# A nanobody against a DUF721 domain-containing protein

A tyrosine sits amid the nonpolar side chains of one helix in the target, a DUF721 domain-containing protein from Gammaproteobacteria. A series of nanobody variants was ranked against this site. All structures and binding outcomes here were computed, and none was measured.

Target sequence: MNKSRHISSLIFEDNSSISELYKKAIFYKKTDTKLKKILNLDFQNHFQLSNIEKNVVTIVVDSSAWATRLRYNIPKILKVMNDQLNFTAIKTIRIKVKNNY

Starting nanobody: EVQLLESGGGLVQPGGSLRLSCAASGFTFDNSILFWVRQAPGKGPEWVSGIIVSLGRRYYARSVKGRFTISRDNSKNTLYLQMNSLRAEDTAVYYCARVDLDRVSDESYELDVYRGQGTLVTVSS

In silico complex, binder last:
Amino acid sequence: MNKSRHISSLIFEDNSSISELYKKAIFYKKTDTKLKKILNLDFQNHFQLSNIEKNVVTIVVDSSAWATRLRYNIPKILKVMNDQLNFTAIKTIRIKVKNNY
Amino acid sequence: EVQLLESGGGLVQPGGSLRLSCAASGFTFDNSILFWVRQAPGKGPEWVSGIIVSLGRRYYARSVKGRFTISRDNSKNTLYLQMNSLRAEDTAVYYCARVDLDRVSDESYELDVYRGQGTLVTVSS
């Protein structure tokens, strides 16, 4: 019984929309990995880079307690993003608490 | 084995609402892009809405923005599509689909996408 189909050989008519989502997901996953390798924080499994838009980076955290701990590291995160990961002019880290999306 | 099972389709009048469900198993929800694709009779598939689960970011096609809401319940491994203000052009078979972010090739524009059997939504007077 074939309840699910692997469709890798099929091309969606609007492939650019799915490809765009995929590229965003991969880009942020890779950027998060690079950031965490440099930061090497003992609580970094409690946050995730979610978005970079203009001069603003959004990071999602597991709880408000972890948001507080992350907030103390904002200067370090900004320095890593701008100096070592070659993002231009990131000025703000926006922290959001994860909910059940 | 990845399994996706869509349900909740049916016949509805224009302006009505339906909620589609997609029961999922066989994969880690957090390392996925989950999305809805629809296919109207005689047309190719059209992407409708998606969520990058680990990031909690939701995306919508222009044709459905403001009318449809994608959501999920991690405890039930279920993806939802709330469809409001339905129109005749929303008539299609709706498929739940998944991309596994752990098995992604950097160089392919043809993604490994798994989808279910679909659920039919008919919007008609």

That tyrosine, the target's Tyr22, shared its helix with Ile18, Leu21 and Ala25, and all three binding loops (CDR1, CDR2 and CDR3) touched this surface. CDR2 also reached a target strand around Ser50, while the end of CDR3 ran alongside the target's N-terminal segment. Each round altered the template, meaning the best design up to then. Numbering is sequential along each chain.

## The helix and the loops around it

In round 1, the binder bearing Ile52Met was predicted to stick to the target worse than the template. Ile52, in CDR2, had rested against the target's Ala25. Methionine is longer and more flexible, and may have suited that close fit less well, but the variant could not be placed reliably enough to tell.

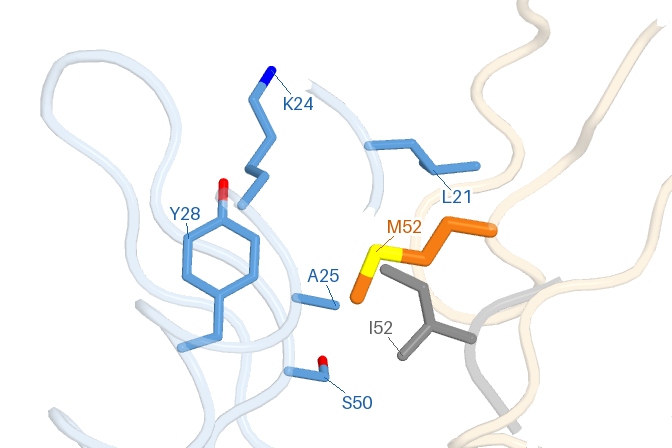
Ile52Met, with the old side chain in gray, the new one in orange, and target residues including Leu21, Ala25 and Tyr28 in blue. Here and below, any dashes link polar atoms that lie close in one sampled model; the text counts only contacts that most of the models share.

The round 2 variant, with Ser105Tyr and Asp112Phe in CDR3, was computed to bind less tightly than the template. Ser105 had only grazed the target's Tyr22, whereas Asp112 had lain against the target's His6 and hydrogen-bonded to it. A phenylalanine side chain cannot make that bond, but the new arrangement was uncertain, and neither change could be blamed alone.

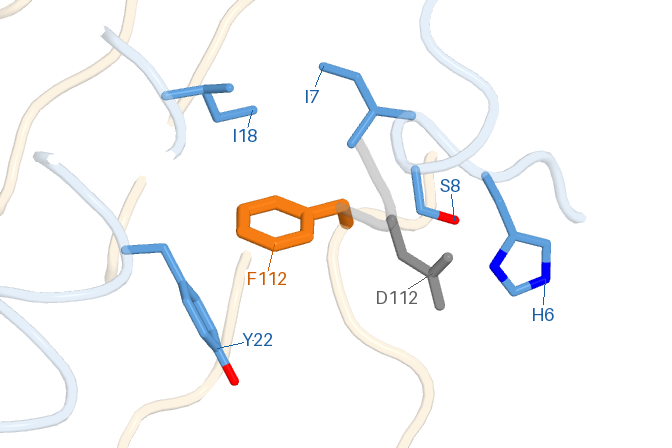
Asp112Phe near the target's His6, Ile7 and Ser8.

Leu111Tyr, in round 3, probably made a better binder, according to the prediction, and became the template. Like the leucine before it, this CDR3 tyrosine touched the target's Ile18 and Tyr22, and the binder's Tyr109 now met Tyr22 as well. The broader ring may have covered this nonpolar patch more fully.

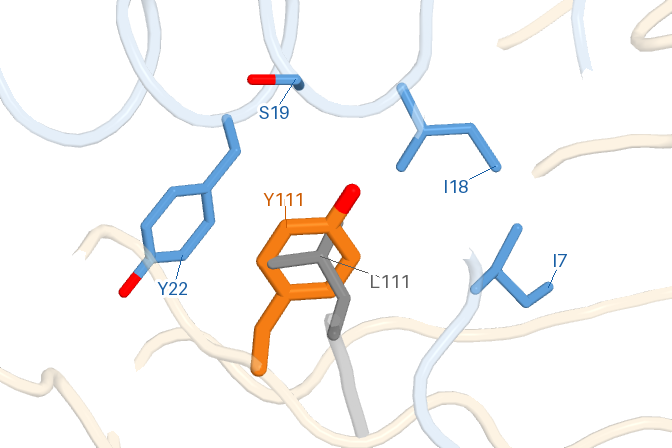
Leu111Tyr beside the target's Ile18 and Tyr22, with the old binder laid onto the new pose.

With Glu110Pro, the round 4 binder was expected to hold the target less well than the template. Proline pressed against the target's Tyr22, which glutamate had only brushed. Although some contacts formed elsewhere, the binder's Trp47, Arg57 and Leu101 lost their packing against the target's Leu21, Asn51 and Tyr22, respectively. Proline restricts the backbone, so local contact may have come at the expense of this template's wider fit.

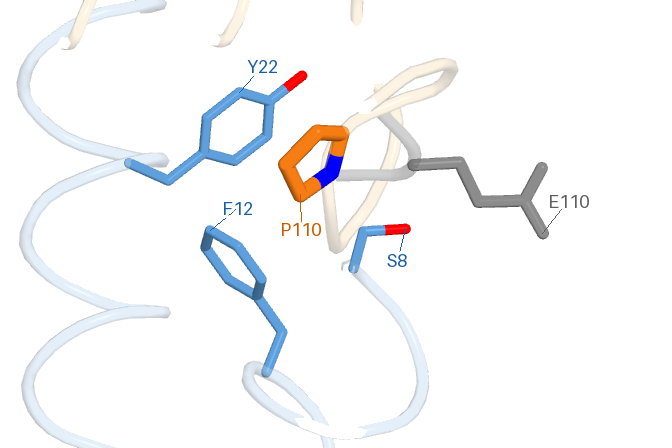
Glu110Pro with the target's Ser8, Phe12 and Tyr22, the old binder overlaid on the new pose.

Round 5 paired Asp102Tyr with Tyr111Phe, and predicted binding was weaker than the template's. Binder position 102 lost its salt bridge to the target's Lys29. Phe111 kept contact with the target's Tyr22, left Ile18 and made a backbone hydrogen bond to Arg5. The whole binder shifted, and the effects of the two changes could not be separated.

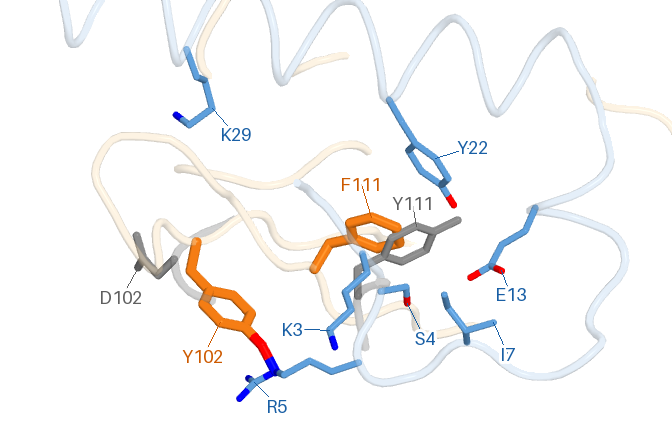
Tyr111Phe and Asp102Tyr among target residues including Arg5, Tyr22 and Lys29.

## The strand edge and the helix face

Arg57Pro, in round 6, was modelled as a probable step down from the template. This CDR2 arginine had packed against the target's Asn51 and hydrogen-bonded to it, while proline scarcely reached the neighbouring Ser50. Hydrogen bonds from the binder's Leu55 to the target's Ser50, and from the binder's Arg58 to the target's Tyr101, also disappeared, suggesting a disturbance along the loop.

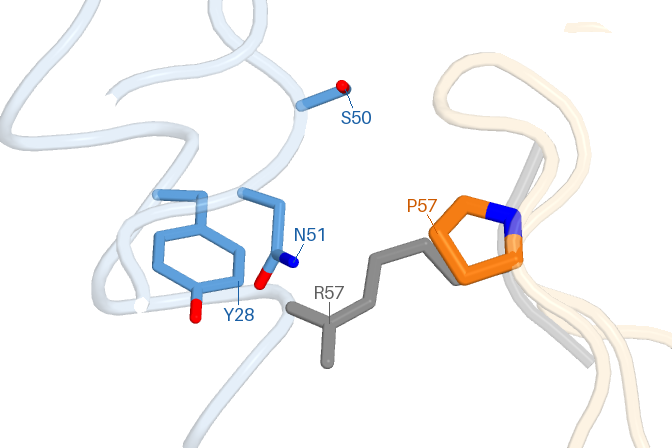
Arg57Pro beside the target's Tyr28, Ser50 and Asn51.

The binder carrying Phe35Ser in round 7 was predicted to stick less well than the template. Phe35, in CDR1, had covered the target's Ile18, whereas serine made only glancing contact with Tyr22. The binder moved, and its Ile33 and Val37 came away from the target's Leu21 and Phe12. The large nonpolar ring probably helped to seat it on the helix.

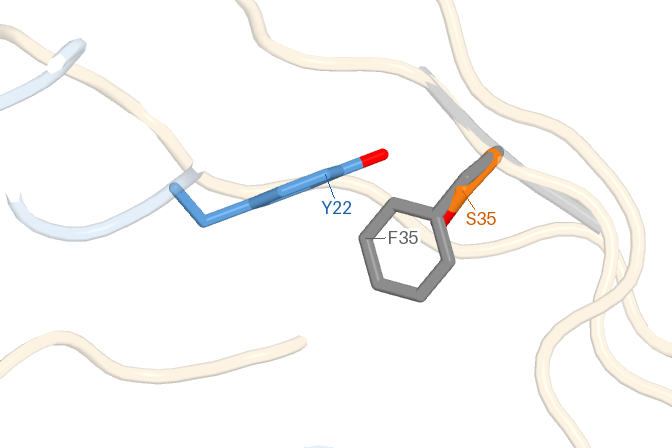
Phe35Ser and the target's Tyr22, with the old binder laid onto the new pose.

In round 8, the Ile33Asn variant was computed to bind far less tightly than the template. Ile33, also in CDR1, had spanned the target's Leu21, Tyr22 and Ala25. No dependable structure emerged for the variant. Asparagine is similar in size, so a plausible cause was the cost of burying its polar amide against a nonpolar surface.

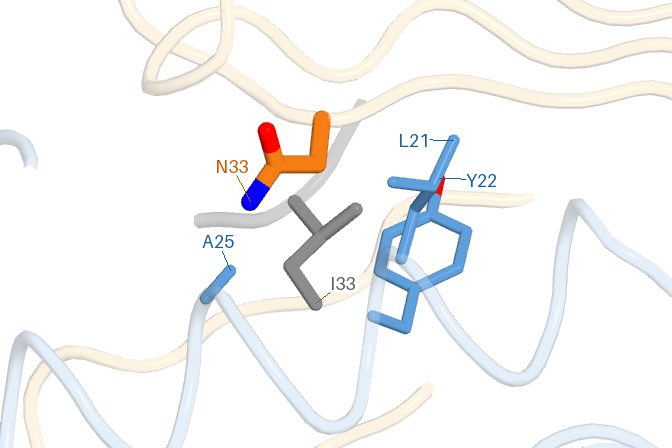
Ile33Asn with the target's Leu21, Tyr22 and Ala25.

Leu101Val, in round 9, came out of the prediction as probably a worse binder than the template. This CDR3 leucine had lain on the target's Tyr22 and Ala25, with a backbone hydrogen bond to Lys29. The shorter valine hardly reached them, and CDR2 lost hydrogen bonds to the target's Ser50 and Asn51. In this template, the extra reach seemed to matter.

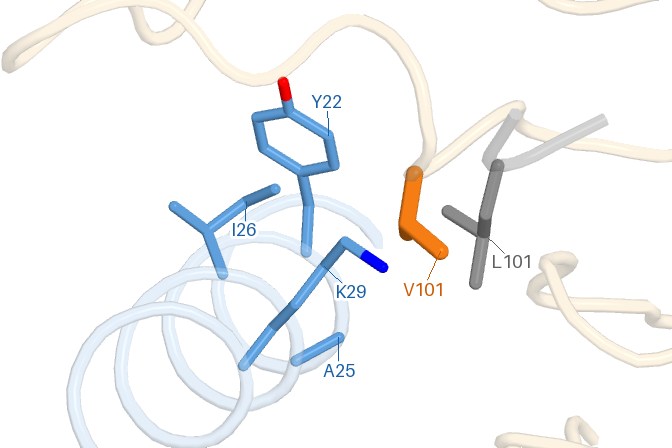
Leu101Val facing the target's Tyr22, Ala25, Ile26 and Lys29.

Bearing Ile52Leu and Arg103Asn, the round 10 binder was expected to stick far worse than the template. Ile52 had touched the target's Ala25, while Arg103 in CDR3 had only skimmed the target's Tyr22. Leucine branches differently from isoleucine and may have fitted poorly, but with paired changes and no trustworthy placement, the cause remained open.

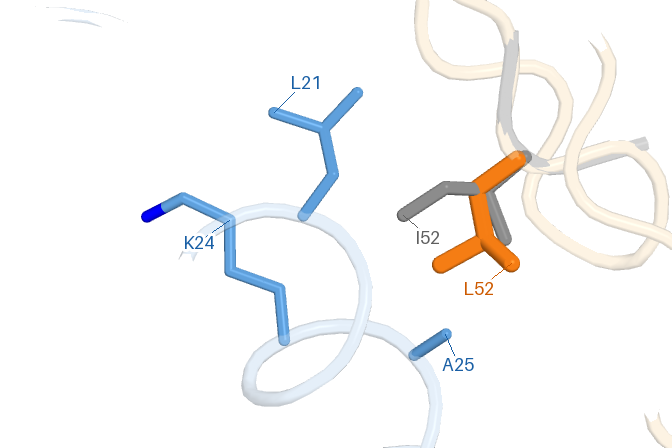
Ile52Leu near the target's Leu21, Lys24 and Ala25, with the variant laid onto the earlier design's pose.

## CDR3 and the flanks of the site

The round 11 variant, Asp102Ser with Tyr109Met, was predicted to bind more tightly than the template, and both changes were carried forward. Ser102 gave up the salt bridge to the target's Lys29. Met109 kept contact with the target's Lys23 but lacked the old ring's contact with Tyr22. These losses did not explain the gain, and neither change was tested alone, but the salt bridge was evidently dispensable here.

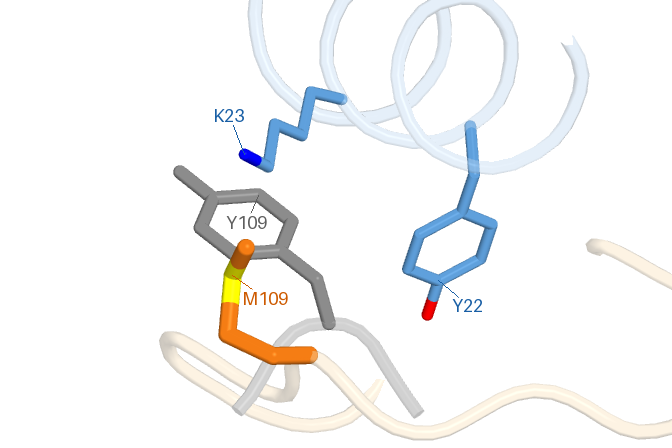
Tyr109Met beside the target's Tyr22 and Lys23, the old binder overlaid on the new pose.

In round 12, Leu101Val with Ser108Lys was probably neutral for predicted binding, and the template stayed. Val101 held on to the target's Tyr22 but not Ala25 or Lys29, and the binder's Met109 gained contact with Tyr22. Ser108 had just brushed that ring, and Lys108 found no steady partner. Since valine had been costly in round 9, either the newer template or the accompanying lysine may have offset it.

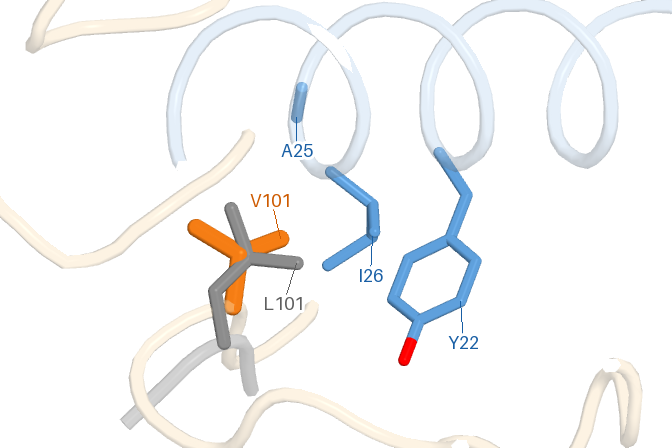
Leu101Val with the target's Tyr22, Ala25 and Ile26.

The binder with Leu55His, in round 13, was modelled as sticking far worse than the template. Leu55 in CDR2 had nestled among the target's Tyr28, Gln48 and Ser50, with a backbone hydrogen bond to Ser50. Histidine barely met Ser50, the binder shifted, and its Arg57 lost hydrogen bonds to the strand. A flat, polar ring apparently could not replace leucine where helix and strand met.

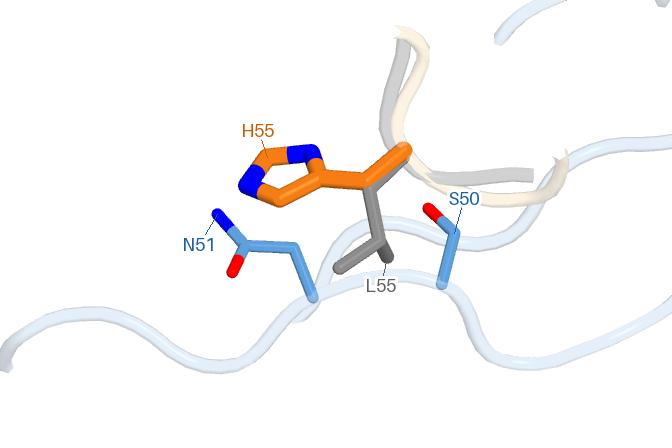
Leu55His near the target's Ser50 and Asn51, with the old binder laid onto the new pose.

Round 14 repeated Glu110Pro, and this variant was computed to bind about as tightly as the template, which was retained. Both glutamate and proline only grazed the target's Tyr22, and the losses seen in round 4 did not recur. The cost of proline thus seemed to depend on the rest of CDR3, which now differed at positions 102 and 109.

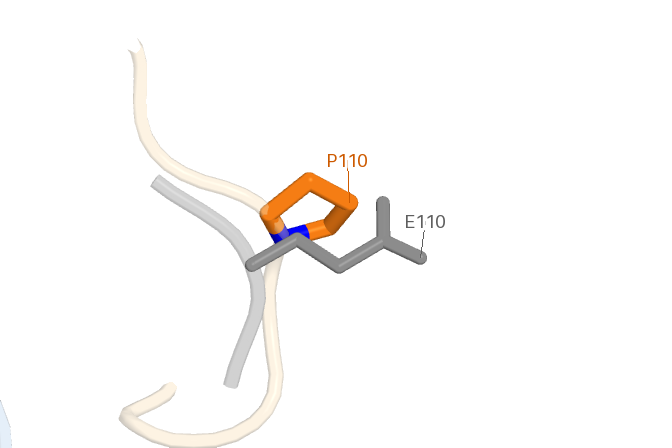
Glu110Pro, with no target residue close enough to be drawn.

Val113Ile, in round 15, was probably a neutral change by the prediction and was not kept. Both side chains at this CDR3 position leaned on the target's Ile7, and the backbone-to-backbone hydrogen bond to it survived. Isoleucine's extra carbon also reached the target's Phe12, to no evident benefit. Perhaps valine already supplied what this position needed.

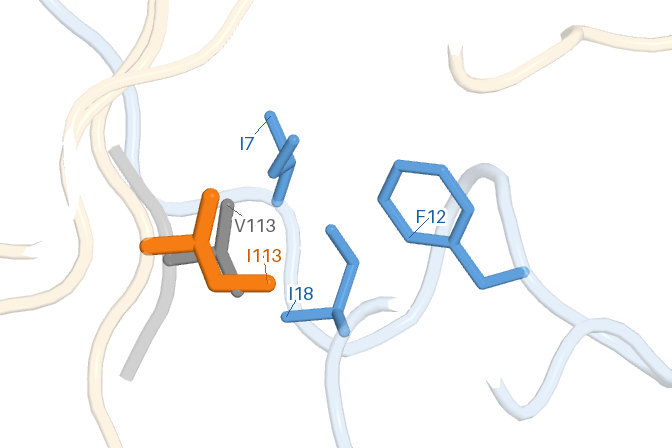
Val113Ile beside the target's Ile7, Phe12 and Ile18.

## The C-terminal segment and the central helix

In round 16, the binder bearing Gly56Asp was predicted to stick better than the template and replaced it. This CDR2 glycine had made no lasting contact. Aspartate lay against the target's Lys98 and Asn99 and hydrogen-bonded to the Asn99 backbone. It probably helped by extending the interface along the target's C-terminal segment, where its negative charge may also have suited the lysine.

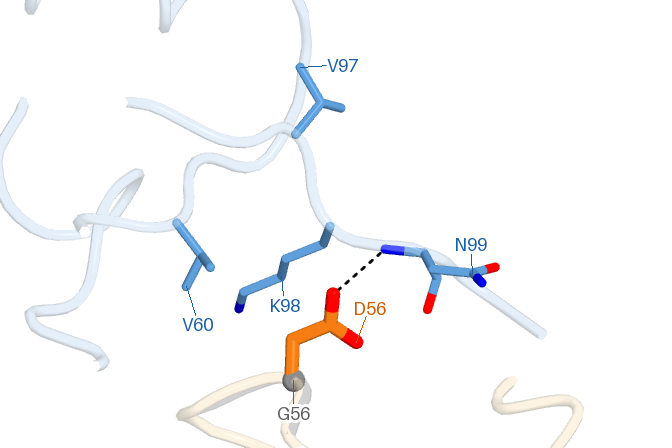
Gly56Asp with the target's Val60, Val97, Lys98 and Asn99.

The Phe35Asn variant of round 17 was expected to bind far less tightly than the template. Asparagine traded packing on the target's Ile18 for contact and a hydrogen bond with Tyr22. The binder shifted, and its Ile33 and Trp47 both left the target's Leu21. As with serine, a smaller polar residue seemed unable to hold the binder in place, even with a new hydrogen bond.

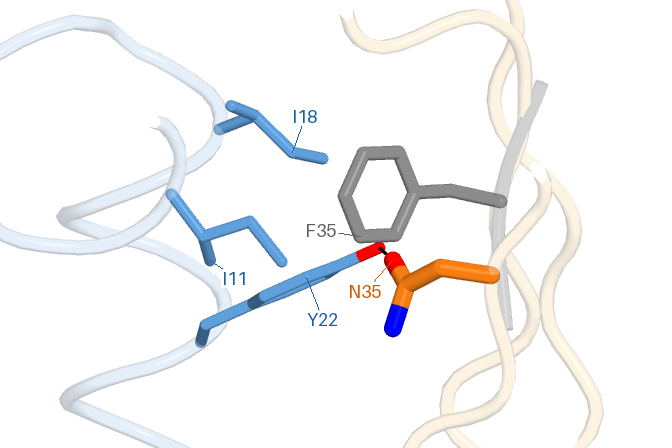
Phe35Asn among the target's Ile11, Ile18 and Tyr22.

Ile52His, in round 18, probably made a far worse binder than the template, going by the prediction. Ile52 had by then been touching both Leu21 and Ala25 on the target, and the variant's position could not be established. Histidine is bulkier and more polar. Read alongside the methionine and leucine variants, this suggested a space suited to isoleucine's particular shape.

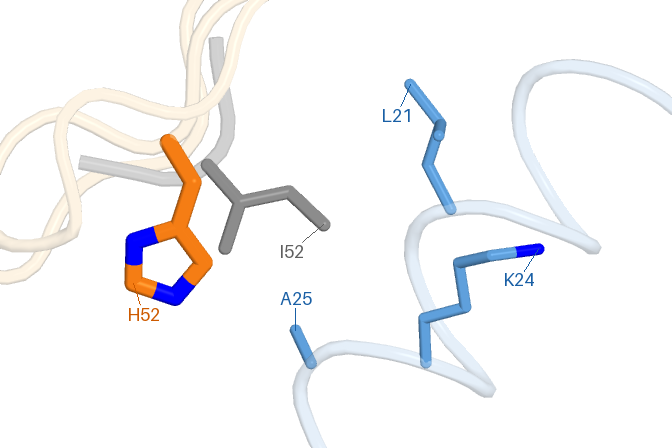
Ile52His near the target's Leu21, Lys24 and Ala25, with the variant laid onto the earlier design's pose.

## The interface as a whole

The best design was the round 16 template, carrying Gly56Asp, Asp102Ser, Tyr109Met and Leu111Tyr. Its predicted binding was far better than that of the starting nanobody, and its interface was modelled with confidence.

Final nanobody: EVQLLESGGGLVQPGGSLRLSCAASGFTFDNSILFWVRQAPGKGPEWVSGIIVSLDRRYYARSVKGRFTISRDNSKNTLYLQMNSLRAEDTAVYYCARVDLSRVSDESMEYDVYRGQGTLVTVSS

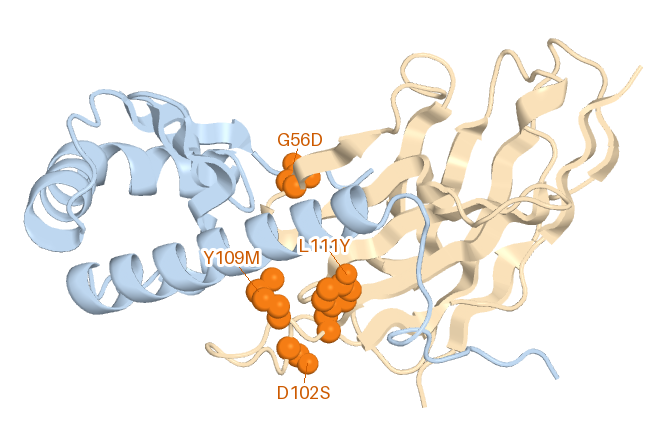
The final complex, with the target in pale blue, the binder in pale orange and the side chains that differ from the start as orange spheres.

The predictions favored a binder that covered the target's Ile18, Leu21, Tyr22 and Ala25 with closely fitting, largely nonpolar side chains: isoleucine at binder positions 33 and 52, phenylalanine at 35 and tyrosine at 111. Leucine was the safer choice at 101. In CDR2, they favored leucine at 55 between helix and strand, aspartate at 56 against the target's C-terminal segment, and a hydrogen-bonding arginine at 57.

Elsewhere in CDR3, Ser102 and Met109 were favored as a pair, Asp112 remained the partner of the target's His6, and either valine or isoleucine served at 113. The changes to avoid, by these predictions, were polar replacements at binder positions 33, 35, 52 and 55, methionine at 52 and proline at 57. A new local contact was seldom worth having when it came with a shift of the binder on the helix.